# Reshaping a nanobody against a bacterial HEPN domain-containing protein

Target, a bacterial HEPN domain-containing protein: MVSKLLKRLEAQGKIRKQKAGFVQIEALLKEAILDLEEAEKILHLAERATYLLAYNAMLKAGRALLLLQGYVPDDGAQHKTVVEMTSAILGNRYKDLTEQFETMRRKRNEMTYEAGILLSKSEAKKAFSDAIAIVKKILGDVKAQNPQMELKFELFFRR

Starting nanobody (VHH): QVQLQESGGGLVQPGGSLRLSCAASGDISSLLTMGWYRQSPGKQRELVATIFYGGFTEHVYSVKGRFTISRENAKNAWYLQMNSLKPEDTGVYYCHAESFGSRQSWGQGTQVTVSS

Structure prediction before any mutation:
Amino acid sequence: MVSKLLKRLEAQGKIRKQKAGFVQIEALLKEAILDLEEAEKILHLAERATYLLAYNAMLKAGRALLLLQGYVPDDGAQHKTVVEMTSAILGNRYKDLTEQFETMRRKRNEMTYEAGILLSKSEAKKAFSDAIAIVKKILGDVKAQNPQMELKFELFFRR
Amino acid sequence: QVQLQESGGGLVQPGGSLRLSCAASGDISSLLTMGWYRQSPGKQRELVATIFYGGFTEHVYSVKGRFTISRENAKNAWYLQMNSLKPEDTGVYYCHAESFGSRQSWGQGTQVTVSS
């Protein structure tokens, strides 16, 4: 099922094959974690900035997930392709999170090109929380294929 | 500061059910994740289930399909429904919350014992 989607998107020029080592994949995940750490510092202070950082983190993690499958978005690939692929790879179990990812893609676009777009404190908090859940899931998927990975998501797991 | 109080533990036979409850008070608006941990005799405390602010839930593999975390926002409470209990589920169960700034709050724990 995912394999057929990947071939279709490749034929449409939306993704292309690329061999990637775990160093490249983990670097993207590290950047996603850094974005979330910064978002956490401003979560209750700057709703728009928090939302955008949460979205960027999800995007970077989604690109890492695509690389894990052996693909990258094409040079002209849209954020939509990353969201679509993340949804397909993670599957129905994560539907609520990947639907939120698509909602955030659209909202970010609206905030860029339209005036009067409101963003509540609860929306920013939800975006941040959902981004953490997606990054954790993708980090776990990479760890499953590379048990030697030392990168950890420690934001909510300090003991 | 968030304060947590568990209830619902007890002694049950294998195959039985229990429902744990956690009530939160204090700075409720700061909560980001809520969950349950357990500590079996001679082992370290381990995560059992998490519910995120947005409603997404996770369960560890050993309890998937048997335990369900849920939340009741009107009561500032979350629950762990434990079905098909096994002797290895025996332990002290702690409710847990994480707030802004990676701040953590813990309940005092409630004993669950699964024995014939």

The site combines a helical surface with a loop near the target's C-terminus. The binder's CDR1 meets target K125 and F128, CDR2 lies over target S129 and A133, and CDR3 reaches target L43 and F156.

Residues belong to the binder unless labelled as the target's, and numbering is sequential along each chain rather than by an antibody scheme. Every structure, gain, loss and tie here is computed rather than measured. The starting nanobody is the first running best.

## CDR2 and the CDR3 tip

Q: How does F52T with S102G look for binding?

A: Very poor; predicted binding deteriorates sharply. F52 rests on target A133, and S102 hydrogen-bonds to the backbone of target L155. The replacements remove the ring and hydroxyl involved, but the variant has no reliable pose, and neither can be blamed alone.

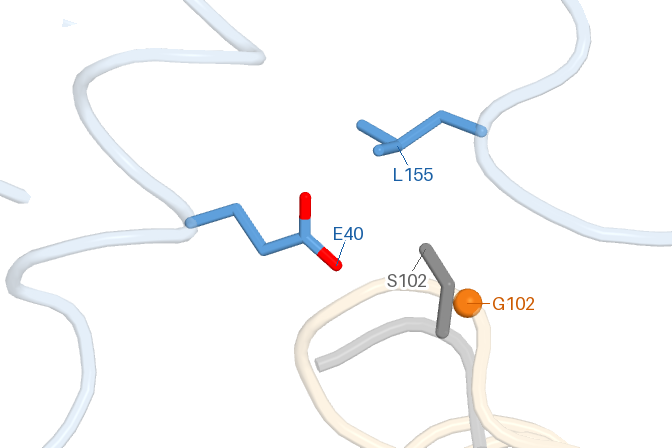
S102G with target E40 and L155; close-ups show old side chains in gray, new ones in orange and target residues in blue. Here and below, any dashes link polar atoms that lie close in one sampled model; some don't hold up in repeat predictions, and the text doesn't count them.

## CDR1 beside target K125

Q: How does S30E alter the way the binder recognises the target?

A: Predicted recognition worsens. S30 only grazes target K125. Glutamate could in principle pair with that lysine, but no dependable pose emerges to support this.

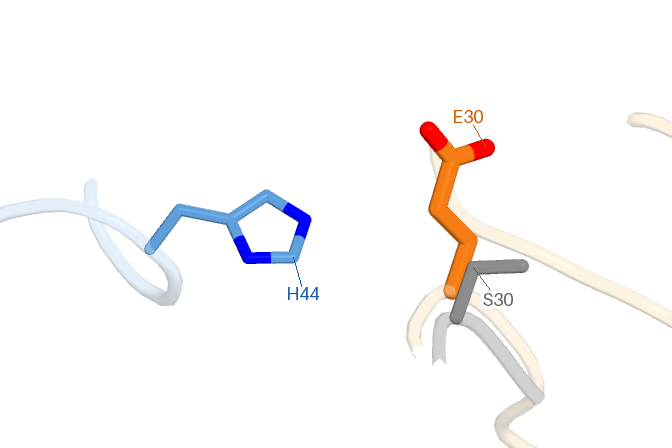
S30E with target H44.

Q: If the running best acquires S29D and S30E, which direction would binding move?

A: Downward, the prediction suggests. S29 makes a backbone hydrogen bond to target K125, which S30 brushes. The variant's placement is uncertain, and since S30E alone also loses ground, S29D need not be responsible.

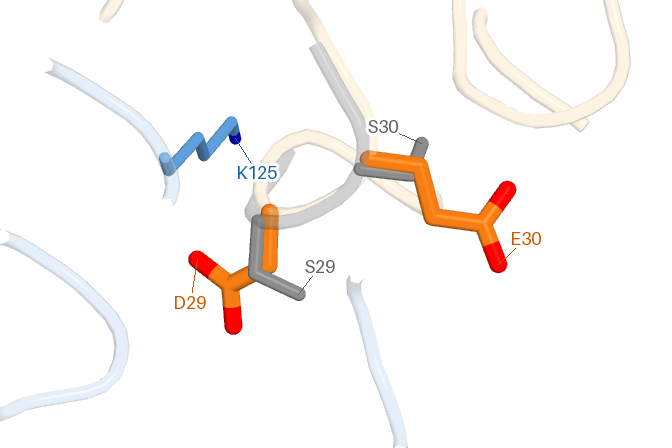
S29D and S30E with target K125.

Q: Would the L31F variant bind more weakly than the running best, or more strongly?

A: Much more strongly, by prediction. L31's backbone hydrogen bond to target K125 disappears, and F31 finds no steady partner. Instead, L32 and Y53 settle against target S129, to which G54 gains a backbone hydrogen bond. L32 leaves target L43 and K125, and E98 leaves target F156. The larger ring may therefore help indirectly, by reseating the loops. L31F joins the running best.

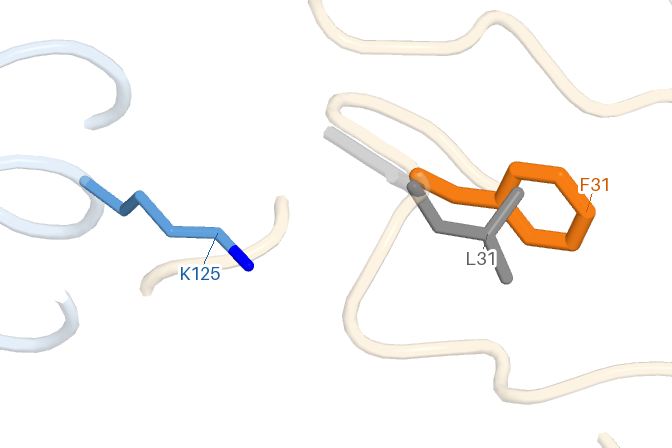
L31F with target K125.

## CDR2 over target S129 and A133

Q: How does F52M look for binding?

A: Unremarkable, with predicted binding about unchanged. Flexible methionine trades the ring's contact with target A133 for target S129 and I132, while E58 stops resting against target K136. These changes may offset each other, and F52 stays.

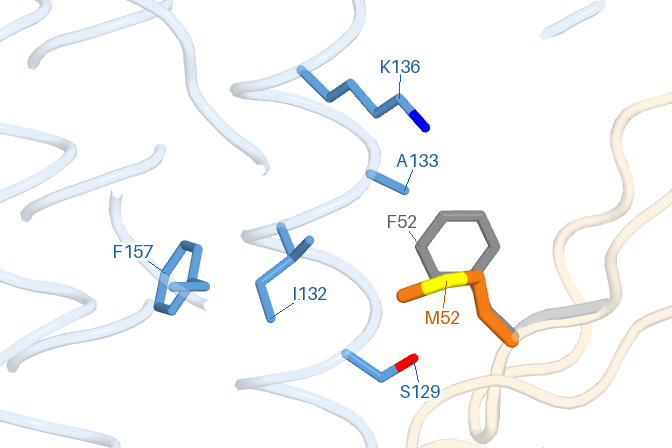
F52M with target S129, I132, A133, K136 and F157.

Q: How does F52L with S102G alter recognition?

A: Modelled recognition improves. Leucine keeps the hydrophobic contact with target A133. Position 102 remains peripheral: serine skims target E40 and R158, glycine only the former. Elsewhere, L32 gains packing against target I132, T33 against target F157, and E98 against target F156. Smaller side chains may allow a closer fit, though the credit cannot be divided. Both replacements are carried forward.

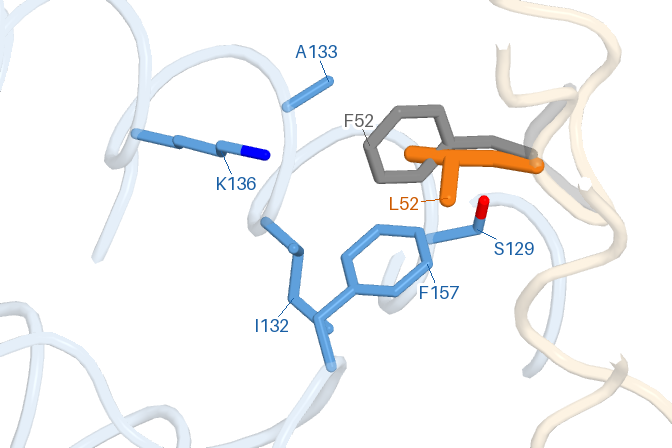
F52L with target S129, I132, A133, K136 and F157.

Q: Suppose the running best acquires L52K and G54R. Where would binding move?

A: Steeply downward in the prediction. L52 covers target A133, and G54 makes a backbone hydrogen bond to target S129. Long, positive side chains may crowd this close approach, but without a credible pose that remains an inference.

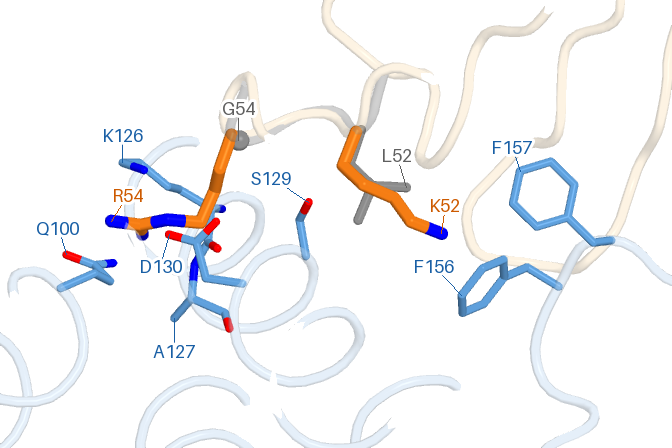
L52K and G54R, overlaid on the earlier pose, with target Q100, K126, A127, S129, D130, F156 and F157.

Q: Would the variant with S30E and L52T bind more weakly or more strongly?

A: Probably neither; the predictions are roughly equal. E30, like serine, only grazes target K125. Threonine exchanges packing on target A133 for a possibly compensating hydrogen bond to target S129, and T33 loses target F157. Both residues appeared in earlier losing variants, so context seems to matter. Neither is kept.

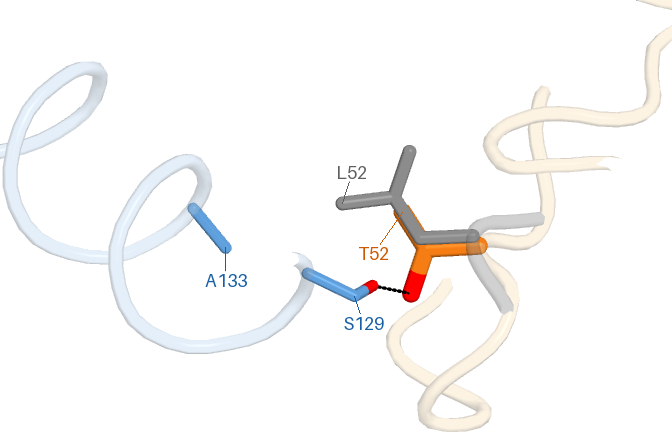
L52T with target S129 and A133.

## The target's C-terminal loop

Q: How does L32I with E98L look for binding?

A: Poor; computed binding deteriorates greatly. L32 nestles among target F128, S129, I132 and F156. E98 lies against target F156 and hydrogen-bonds to the backbone of target F157. Isoleucine branches differently, and leucine's side chain cannot make that bond. Either could matter, and the variant finds no convincing pose.

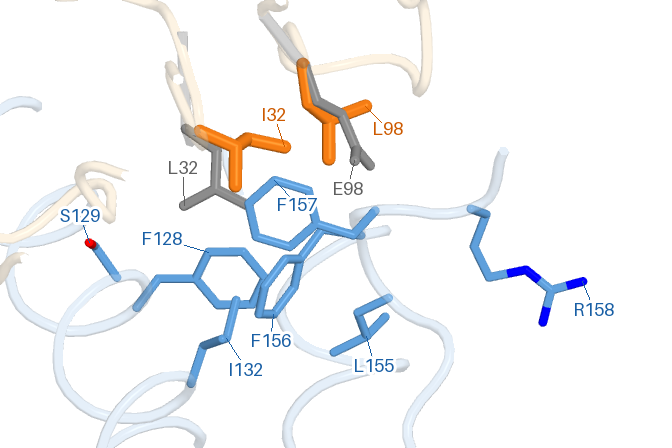
L32I and E98L, overlaid on the earlier pose, with target F128, S129, I132 and L155 through R158.

Q: How does E98L alone alter recognition?

A: Predicted recognition worsens severely, leaving no trustworthy pose. Leucine could still offer a surface to target F156, so losing glutamate's bond to the target F157 backbone is a plausible cause. E98L could account for the previous loss, leaving the effect of L32I unknown.

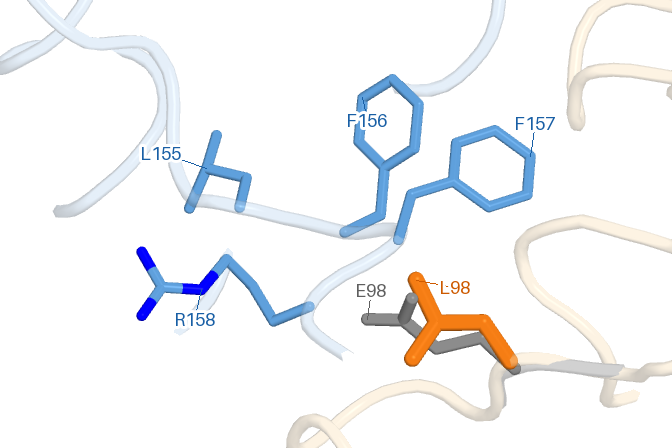
E98L, overlaid on the earlier pose, with target L155 through R158.

## Along the target helix from K125 to K136

Q: If the running best takes on Y53L, which direction would binding move?

A: Far downward, as modelled. Y53 spreads across target K125, K126 and S129. Leucine probably cannot cover the lysines' long carbon chains as a broad ring does, although the variant's placement is unresolved.

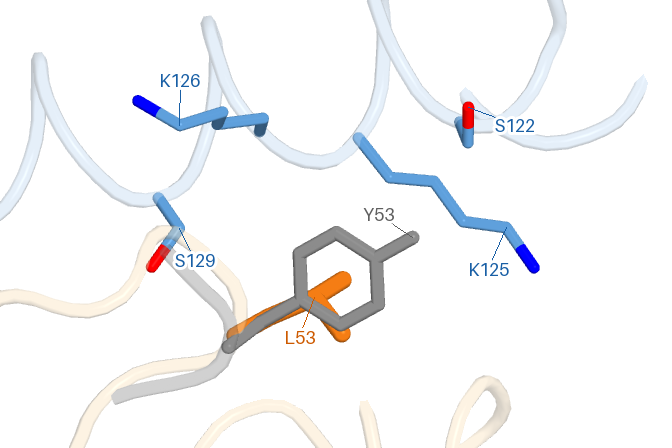
Y53L with target S122, K125, K126 and S129.

Q: Would the variant with S29D and L52T bind more weakly or more strongly?

A: Much weaker binding is expected. In the running best, S29 has its backbone bond to target K125 and L52 covers target A133. The variant gives no reliable pose for comparison. L52T was tolerated alongside S30E, so threonine alone is not a clear explanation.

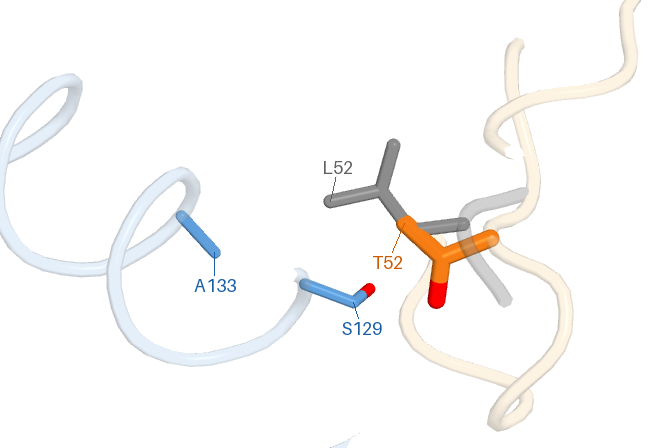
L52T, overlaid on the earlier pose, with target S129 and A133.

Q: How does L52Y look for binding?

A: Unremarkable; computed binding hardly changes. Tyrosine preserves the contact with target A133, and its hydroxyl can reach target K136 for a hydrogen bond, but T33 loses target F157. Gain and loss may cancel, and L52 stays.

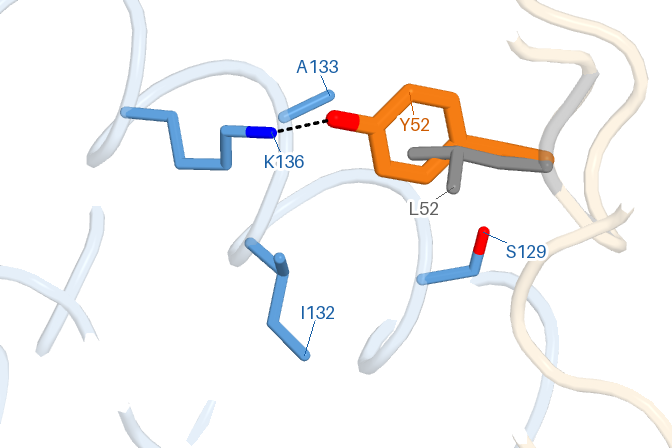
L52Y with target S129, I132, A133 and K136.

Q: How does T33F with F100W alter recognition?

A: Modelled recognition becomes far worse. Position 33 moves from target F157 to target F156, while W100 keeps phenylalanine's partners, target L43, K125 and F128. L52 gains target I132, but L32 loses target F128. Added bulk may disturb the fit, though neither replacement is isolated.

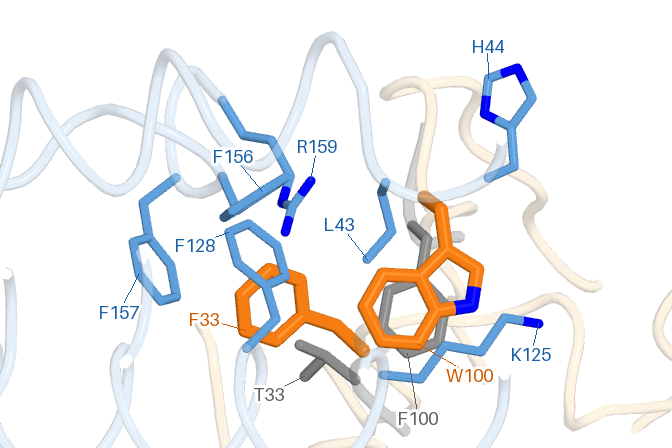
T33F and F100W with target L43, H44, K125, F128, F156, F157 and R159.

Q: Suppose the running best acquires only S29D. Where would binding move?

A: Probably nowhere; the prediction stays flat. Aspartate keeps the backbone bond to target K125 and adds a salt bridge to it, perhaps offset by L32 and E98 losing their packing against target F156. S29 stays. The earlier loss with L52T now looks like an effect of the combination.

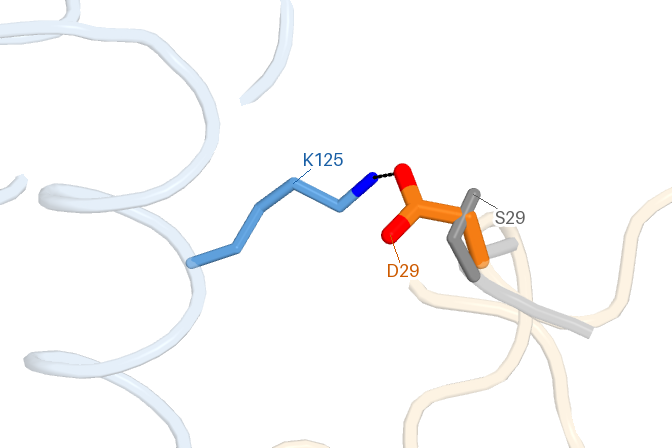
S29D with target K125.

## Around target F128, S129, F156 and F157

Q: Would the E98Q variant bind more weakly than the running best, or more strongly?

A: Far more weakly, by prediction. The binder shifts, and Q98 merely brushes target K17, giving up the packing on target F156 and the bond to the target F157 backbone. L32 and T33 also lose their contacts with this loop. Glutamine is similar in size but neutral, so this result and E98L together suggest that the carboxylate itself matters.

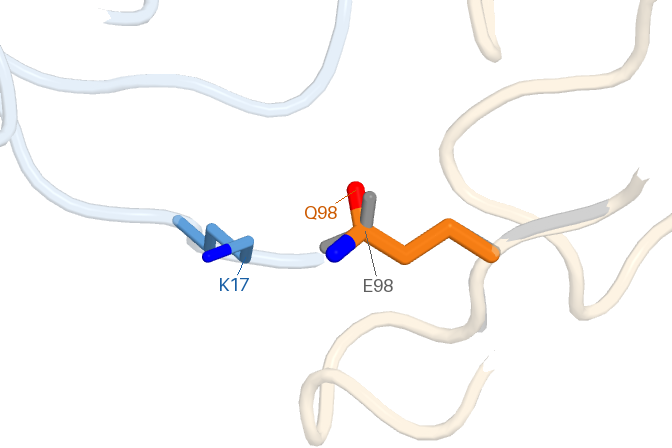
E98Q with target K17, the old binder overlaid on the new pose.

Q: How does T50D with G54R look for binding?

A: Poor; expected binding falls steeply, with no dependable pose. T50 lightly touches target F157, while G54 has its backbone bond to target S129. Both variants containing G54R fare badly, suggesting limited room there, but each also adds another charge near a hydrophobic target residue.

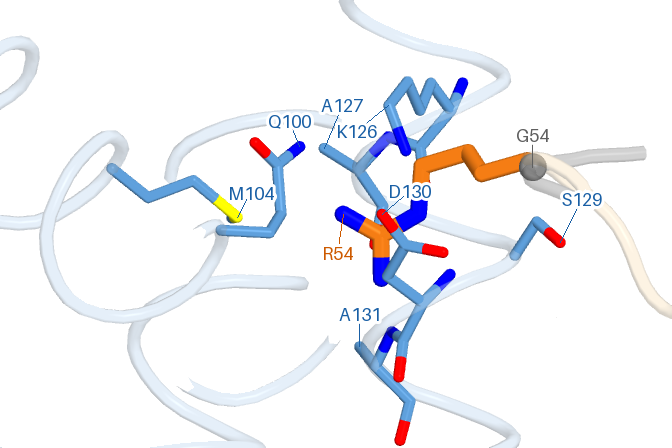
G54R, overlaid on the earlier pose, with target Q100, M104, K126, A127, S129, D130 and A131.

Q: How does L32Y alter recognition?

A: Predicted recognition worsens greatly. Tyrosine keeps target F128 and reaches target L43, but abandons target S129, I132 and F156. Although F100 gains target E40, T33 loses target F157, Y53 loses target S129, and E58 loses its salt bridge to target K136. The ring seems too large for leucine's niche, unsettling the wider interface.

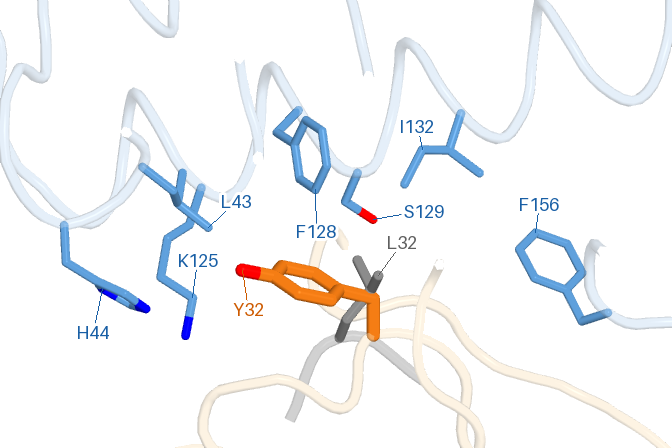
L32Y with target L43, H44, K125, F128, S129, I132 and F156.

## The whole interface

The best design carries L31F, F52L and S102G. It is predicted to bind far better than the starting nanobody, with a confidently modelled interface.

Final sequence: QVQLQESGGGLVQPGGSLRLSCAASGDISSFLTMGWYRQSPGKQRELVATILYGGFTEHVYSVKGRFTISRENAKNAWYLQMNSLKPEDTGVYYCHAESFGGRQSWGQGTQVTVSS

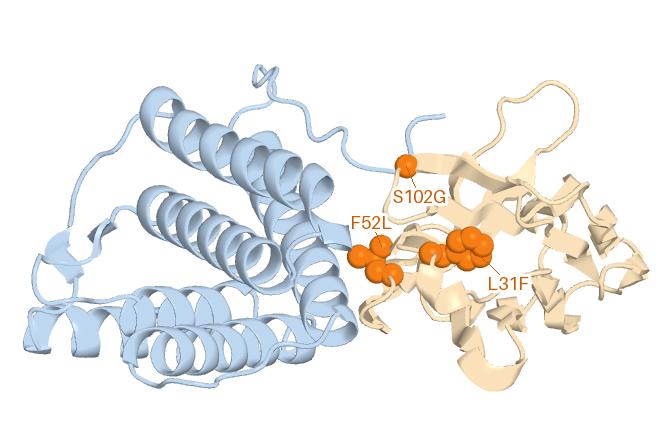
The final complex, with the target in pale blue, the binder in pale orange and side chains differing from the start as orange spheres.

The predictions favor leucine at 32 between the target's helix and loop, an aromatic ring at 53 across target K125 and K126, and glutamate at 98 for the target F157 backbone. Supporting these, F56 covers target Y94, L97 and A133; F100 meets target L43, K125 and F128; T33 touches target F157; and E58 pairs with target K136. S29 and G54 supply backbone hydrogen bonds.

Phenylalanine is favored at 31 despite lacking a steady contact. Position 52 accepts several uncharged, largely hydrophobic side chains, with leucine favored alongside glycine at 102 and threonine unreliable. The predictions argue against neutralising E98, replacing Y53 with leucine, putting tyrosine at 32, enlarging 33 and 100 together, or pairing arginine at 54 with aspartate at 50 or lysine at 52. Acidic side chains at 29 and 30 bring no predicted benefit, even when a salt bridge forms.